Changing a minibinder against a Pseudonocardiales thioesterase

The most distinctive residue of this site is a loop arginine, whose long, positively charged side chain sits beside a run of small alanines and a serine. It belongs to the target, a thioesterase from Pseudonocardiales, and the binder is a 94-residue miniprotein. All structures and outcomes here are computed, with no affinity measurements behind them.

Target sequence: MARFVAHVPLRWTDQDAYRHVNHARAVTLLEEARIDLVFERARTSGAGTFATGLLVAGLEVQYKRQIPYRAEPLRVEMWVRDVRAASFTIGYEMHDGPDGSDPVAVTARTHMALFDLEANRPRRLSAEERAFLGEWGESS

Starting binder sequence: MKEKLIKKVRKLRKNVRKWFENNDDVDLFADVIDSYNEVRDFVLEHKDELGAYIDDNGSVVVEIPNFEDDDDGEEYPLVVLVSKKGFLTWAIVS

Structure prediction before any mutation:
């Protein structure tokens, strides 16, 4: 099983009055990690066409524990599942810390939908995009 | 005003679930896009009335602390976010 790992820095403004990452900020941190996978890594791996149109069609987030502010970036592990004709799902584990041994504090998943933003039309995954997603697939 | 946003988010969620089950259906996908645009445009047009704030990335954020999730009947925070580039993200945070 191959999981993509991103390290997402925290900003001082990511915390609430009790010095923990608030709910809305966690959503933004997950988005920052997702960009590393589906835009940056995908582009260099021959799947740059995700940049033409990719939407979050839905997101589910579960807080397992609060994340206090820390100077170290948070480790976010991501994997791909449920690849379909014009959609796929990303799973996430966000750790309370930079290392794989740090406890998982947030789990999530996003449904990603493909469309052509310029043409304002739905589109199917290309062969290149499917191959890329397969590299990060969850082992069953 | 928040009640109107909630209604639009529920419509979007329903359309996404229908399309997820039948991914090749062009009409279902069009419903997803239409409801996605409705939520995004409503947030941008009514951000002051919705009590939105701008985060450090320039995203417009609306938080609804008491969203009732149809799946279990429990209340959770709902976050609706429109990025600086205009991309909508919505999340139920349990």
């Amino acid at each position: 099983m191959a999981r993509f790992v991103a390290h997402v820095p925290l900003r001082w403004t990511d915390q609430d009055a009790y010095r923990h990452v608030n709910h809305a900020r966690a959503v933004t941190l997950l988005e920052e990690a997702r960009i590393d996978l589906v835009f940056e890594r995908a582009r260099t791996s021959g799947a740059g066409t995700f940049a033409t149109g990719l939407l979050v069609a839905g997101l589910e987030v579960q807080y397992k524990r609060q994340i206090p502010y820390r100077a170290e970036p948070l480790r976010v592990e991501m994997w791909v599942r449920d690849v379909r004709a014009a959609s796929f799902t990303i799973g996430y584990e966000m750790h309370d810390g930079p290392d794989g041994s740090d406890p998982v504090a947030v789990t999530a998943r996003t449904h990603m939908a493909l469309f052509d933003l310029e043409a304002n039309r739905p589109r199917r995954l290309s062969a290149e995009e499917r191959a890329f997603l397969g590299e990060w697939g969850e082992s069953s | 005003m928040k009640e109107k946003l909630i209604k639009k988010v529920r419509k979007l969620r329903k359309n996404v679930r229908k399309w997820f089950e039948n991914n090749d259906d062009v009409d279902l996908f069009a419903d997803v896009i239409d409801s996605y645009n409705e939520v995004r445009d409503f947030v941008l047009e009514h951000k002051d009335e919705l009590g939105a704030y701008i985060d450090d990335n320039g995203s417009v954020v609306v938080e609804i602390p008491n969203f009732e999730d149809d799946d279990d009947g429990e209340e959770y925070p709902l976050v609706v976010l429109v990025s600086k580039k205009g991309f909508l993200t919505w999340a139920i945070v349990s």

At the start, the binder's first helix and following loop lie against target R84 to S87, its second helix covers target L55 and F115, and its last strand runs along target A57 to V61. Each variant is made from the running best and compared with it.

1. F29->N, I33->V and E63->K may render the binder less potent at binding the target than the starting design. The variant cannot be placed reliably, so only the old contacts offer clues. In the binder's second helix, F29 rests on target F115 and P122, and I33 also meets F115, while strand residue E63 only grazes the target. Polar asparagine and shorter valine plausibly cover that hydrophobic patch less well.

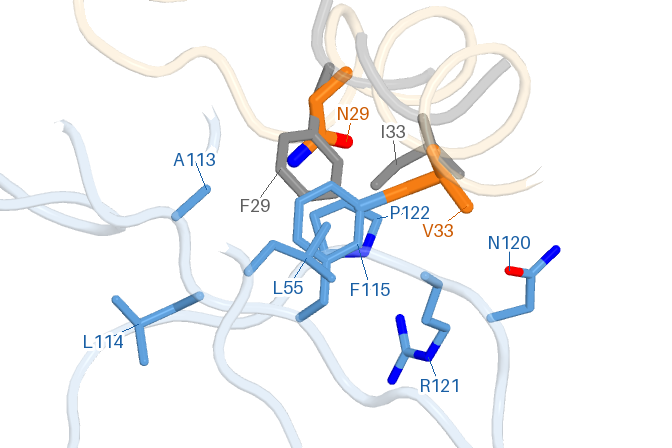
F29->N and I33->V near target L55, F115 and P122, with old side chains gray, new ones orange and target residues blue. Only one of the repeated predictions is pictured each time, with dashes for its possible hydrogen bonds; the text goes by what most predictions agree on, which may be fewer bonds.

2. In the I54->K variant, predicted recognition of the target is about equal to that of the running best. Neither side chain makes lasting contact from this spot in the binder's first strand, which probably explains why a new charge matters so little. The starting design stays.

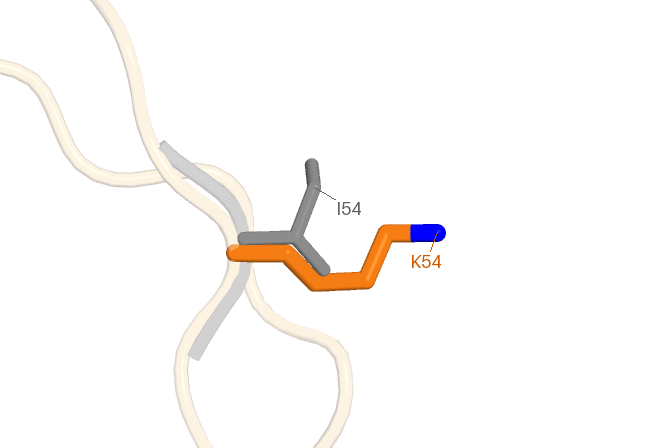
I54->K, with no target residue close enough to draw.

3. Binding-wise, the F20->V, N23->Y and A91->V variant is predicted to be impaired, and it has no dependable placement. In the running best, binder F20 leans on target H111 and makes a backbone hydrogen bond to R84, loop residue N23 hydrogen-bonds to target A86 and S87, and binder A91 touches L59. Losing the aromatic ring or crowding either of the other positions could be responsible.

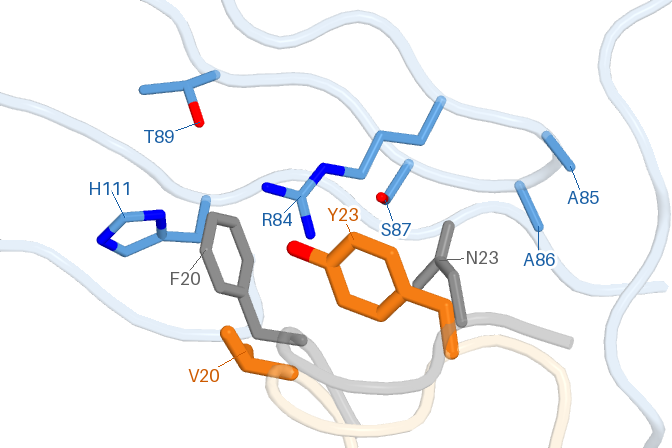
N23->Y and F20->V near target R84, A86, S87 and H111.

4. V16->Y, Y36->K and S94->E are expected to make the binder less potent, and the resulting complex is uncertain. Beforehand, the binder's helical V16 and Y36 sit against target A57 and L55 respectively, and its terminal S94 hydrogen-bonds to the backbone of target V61. Lysine seems a poor partner for leucine, but the three effects cannot be separated.

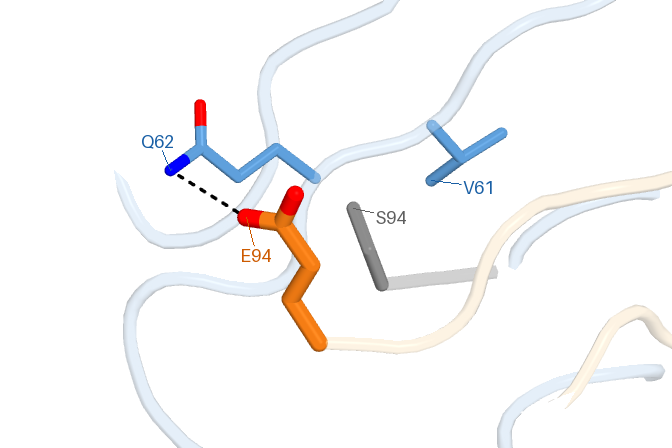
S94->E beside target V61 and Q62.

5. With D24->F, D55->Y and T89->W, computed recognition is far poorer than in the running best, and no trustworthy arrangement emerges. Binder loop residue D24 gives up the charge it used for a salt bridge with target R124. Binder strand residues D55 and T89 only brush the target, near T28 and L59 respectively, and may lack room for large rings.

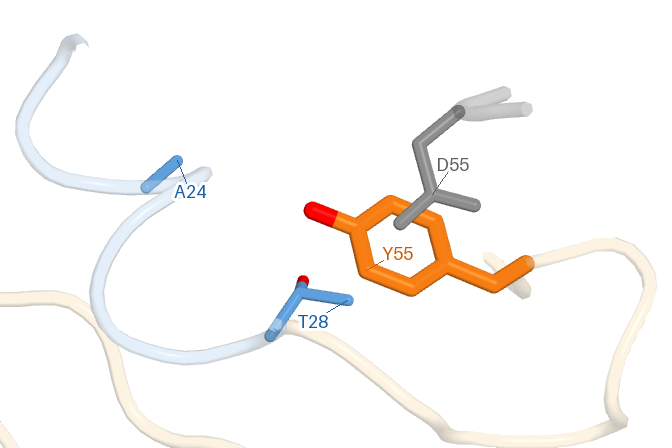
D55->Y near target A24 and T28, with the variant laid onto the earlier design's pose.

6. The V79->I, F87->Y and V93->A variant is essentially unchanged in predicted binding. All three sit in the binder's last two strands. I79 keeps target A24 and trades V27 for H23, Y87 loses the contact with target L117, and A93 holds target H23 and Y63 but not V61. This side of the interface appears to tolerate modest reshaping. None is carried forward.

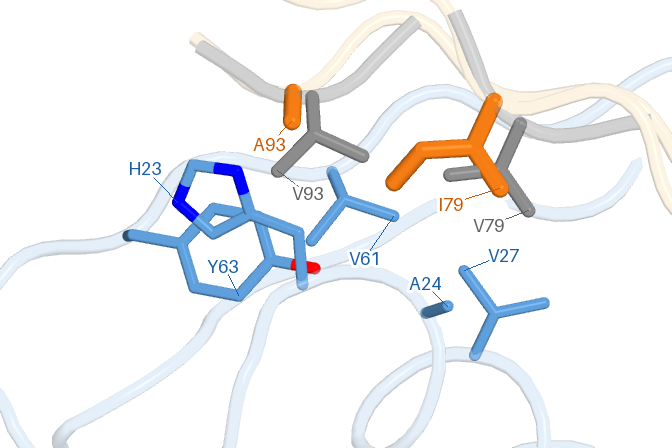
V93->A and V79->I near target H23, A24, V27, V61 and Y63.

7. N23->E, I33->M and W90->P may render the binder more potent than the running best. Binder E23 keeps a hydrogen bond to target S87 and adds a salt bridge with R84, a natural pairing of acid and arginine. Flexible M33 reaches target L55 as well as F115. P90 gives up tryptophan's contacts with target A57 and G58 for a backbone hydrogen bond with L59, which binder T89 now also touches. No single change can claim the gain, and all three enter the running best.

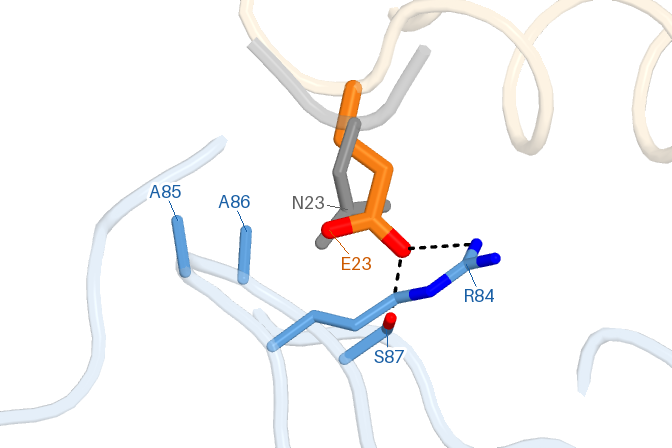
N23->E beside target R84, A85, A86 and S87.

8. In the R13->H, A91->I and S94->W variant, modelled recognition is much poorer. The first change removes only a faint contact with target E60. In the binder's last strand, A91 fitted against target V27 and L59, whereas I91 hardly reaches L59. W94 lies on target V61 and Q62 without serine's backbone hydrogen bonds to V61 and Y63. The binder shifts, and its W19 leaves target A86 and S87, suggesting that the added bulk upsets the strand pairing.

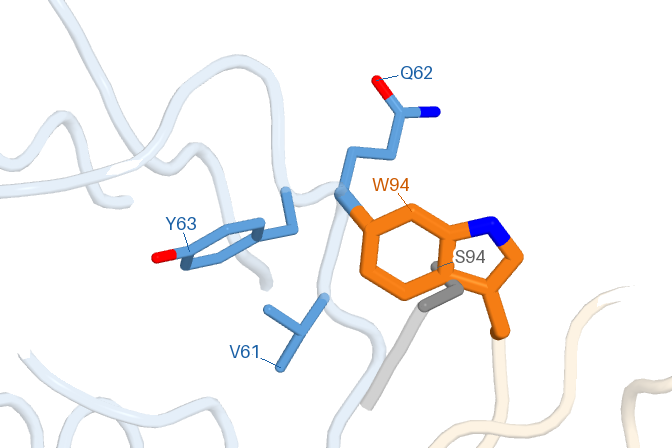
S94->W near target V61, Q62 and Y63, with the old binder laid onto the new pose.

9. As for binding, the D55->Q, D56->F and E63->T variant is predicted to be severely impaired, with no reliable position on the target. In the running best, binder D55 hydrogen-bonds to target T28, D56 lies against R11, and E63 against A24. Removing three acids from a region near target arginines may spoil the charge match, though that is conjecture.

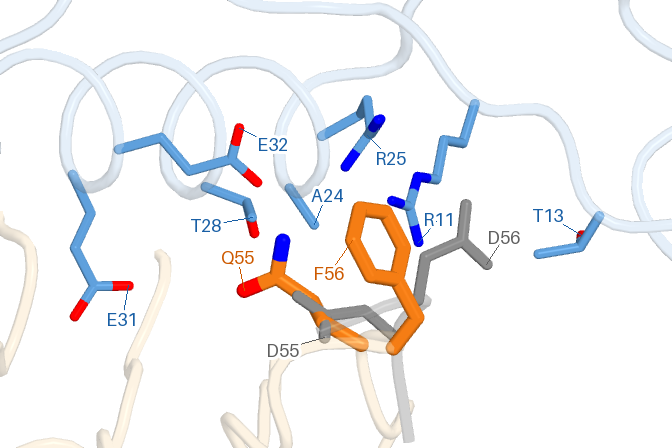
D55->Q and D56->F near target R11, T13, R25 and T28, with the variant laid onto the earlier design's pose.

10. R13->K is expected to leave the binder about equally potent. Arginine in the binder's first helix only skims target E60, and lysine keeps the charge while making no persistent contact. Little seems to be at stake, and R13 stays.

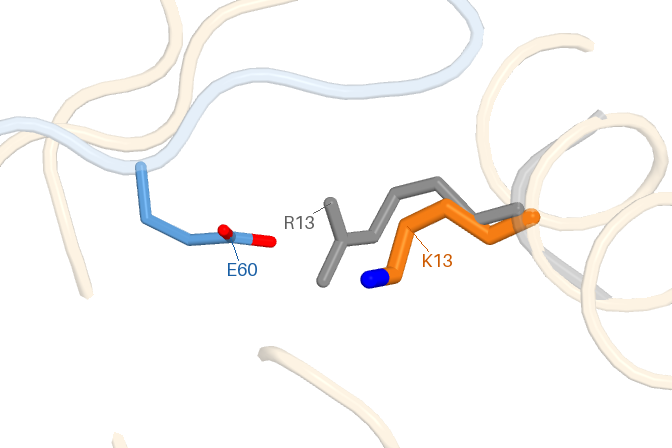
R13->K near target E60.

11. For Y53->I, L81->F and P90->I, predicted recognition falls below that of the running best. Binder position 53 loses only marginal contacts, and I90 keeps the backbone bond with target L59. In the binder's fourth strand, L81 meets hydrophobic target V27, whereas F81 lies against polar T28 and E31, perhaps a poorer setting for a phenyl ring. Binder M33 also leaves target F115.

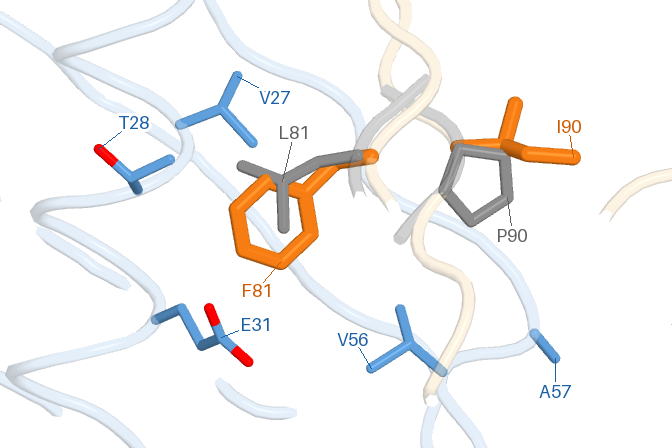
L81->F and P90->I near target V27, T28, E31, V56 and A57.

12. Binding by the D34->S, N57->G and L81->R variant is computed to be roughly unchanged. Binder R81 leaves target V27, hydrogen-bonds to T28 and forms a salt bridge with E31, chemistry that suits those residues. However, G57 loses asparagine's hydrogen bond to target E32, and M33 again leaves F115. Binder position 34 has no regular partner either way. Gains and losses may cancel, and the running best stands.

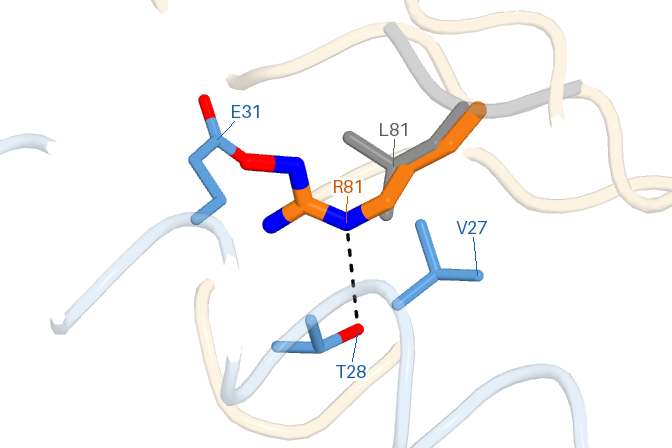
L81->R near target V27, T28 and E31.

13. D24->W may render the binder far less potent. Tryptophan spreads over target A85, A86 and P122 to R124, but cannot replace the salt bridge with R124. Binder W19 also loses target A86 and S87, and F20 loses its backbone bond to R84. The large ring probably disturbs the neighbouring helix while sacrificing a useful charge pair, which also fits the earlier variant containing D24->F.

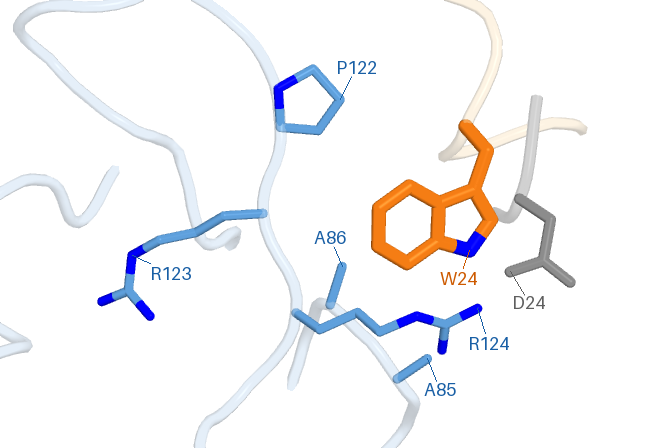
D24->W near target A85, A86, P122, R123 and R124.

14. In the F29->I, P90->V and V93->N variant, recognition is predicted to be far poorer. Binder I29 still touches target P122 but no longer F115, and polar N93 keeps target Y63 but loses H23. V90 preserves the backbone bond with target L59. Elsewhere, binder E23 loses its bond to target S87 and M33 leaves L55. Both variants lacking F29 fare badly, hinting that its ring matters, although neither isolates it.

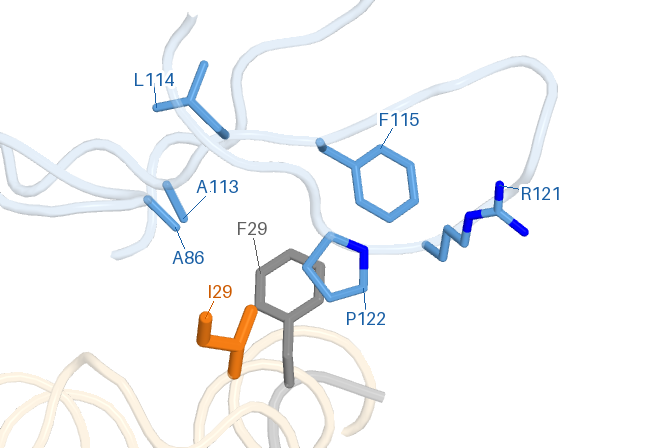
F29->I near target A113, F115, R121 and P122.

15. Binding-wise, the L12->F, K47->R and I54->K variant is predicted to be improved. In the binder's first helix, F12 reaches target A57, which leucine did not consistently touch. Binder positions 47 and 54 stay out of contact, and I54->K was neutral alone, so the new hydrophobic contact is the likeliest explanation, though unproven. Binder E23 also settles against target A86, while M33 leaves F115 and D56 eases away from R11. All three changes are carried forward.

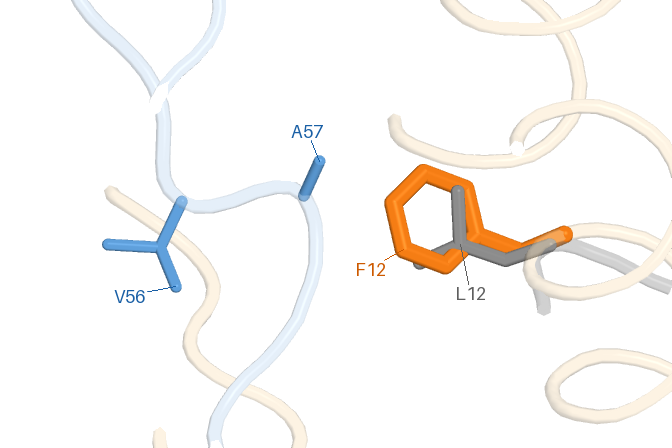
L12->F beside target V56 and A57.

16. L81->M should leave predicted potency about level with the running best. Binder L81 now only grazes the target, and methionine sits more firmly on target A24 and V27. Binder D56 loses a salt bridge with target R25, however, and the closer fit brings no net benefit. L81 stays.

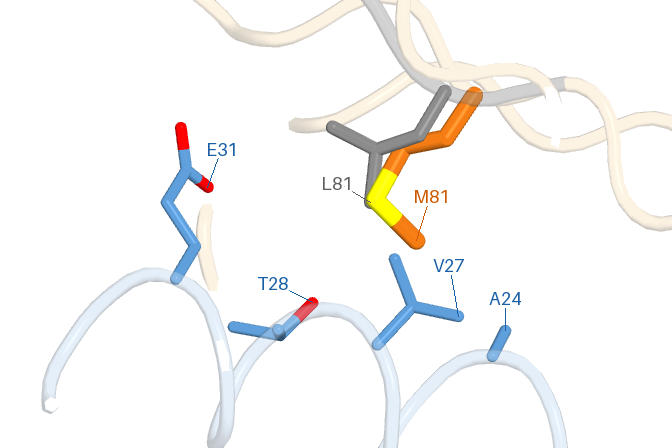
L81->M near target A24, V27, T28 and E31.

17. In the P77->A variant, computed recognition is improved over the running best. Proline in the binder's fourth strand presses on target H23, whereas alanine scarcely reaches it. Binder I92 gains contact with target E60 and V93 with V61, while D56 loses its salt bridge with R25. Removing a proline, which fits poorly in most strands, may let the sheet settle against the target. The change is kept.

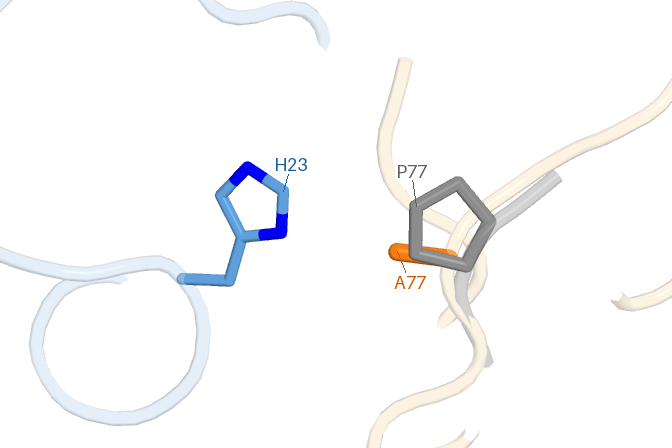
P77->A beside target H23.

18. In binding terms, the E23->K variant is predicted to be badly impaired. Binder E23 forms a salt bridge with target R84 and hydrogen-bonds to S87 and the backbone of A85 and A86. Lysine loses all of these and puts a positive charge next to the arginine. Binder W19 and F20 lose their hold on that target loop too. As this is a lone change, it strongly suggests that the loop favors an acceptor over a cation.

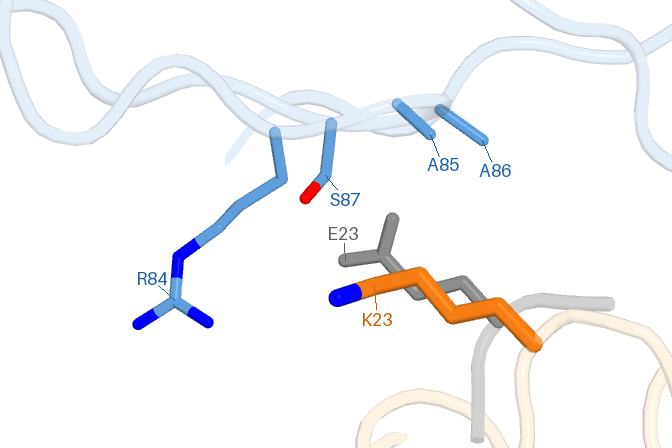
E23->K beside target R84, A85, A86 and S87.

The best design overall is variant 17, carrying L12->F, N23->E, I33->M, K47->R, I54->K, P77->A and W90->P. It is predicted to bind far better than the starting design, and its interface is modelled with confidence.

Final binder sequence: MKEKLIKKVRKFRKNVRKWFENEDDVDLFADVMDSYNEVRDFVLEHRDELGAYKDDNGSVVVEIPNFEDDDDGEEYALVVLVSKKGFLTPAIVS

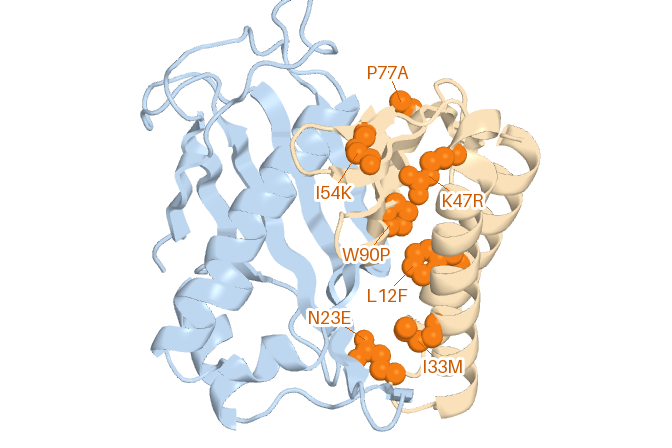
The whole final complex, with the target pale blue, the binder pale orange and side chains that differ from the start as orange spheres.

For this target, the predictions favor acids at binder positions 23 and 24, facing target R84 and R124. A positive charge at 23 or a large ring at 24 is best avoided, and these two positions have the clearest evidence from single changes.

They also favor hydrophobic cover around that pair, though this rests on contacts and combined changes. Binder W19 sits on target A86, S87 and A113, F20 on H111, and F29 on F115 and P122. Binder F12 and V16 cover target A57, while M33 and Y36 cover L55.

Along the binder's sheet, the predictions favor alanine over proline at 77 and modest side chains at 91 and 94, preserving backbone pairing with target L59, V61 and Y63. Polar D55 and D56, near target T28 and T13, seem worth keeping, while position 81 accepts leucine or methionine. Extra bulk deserves caution throughout, since touching more of the target does not by itself improve predicted binding.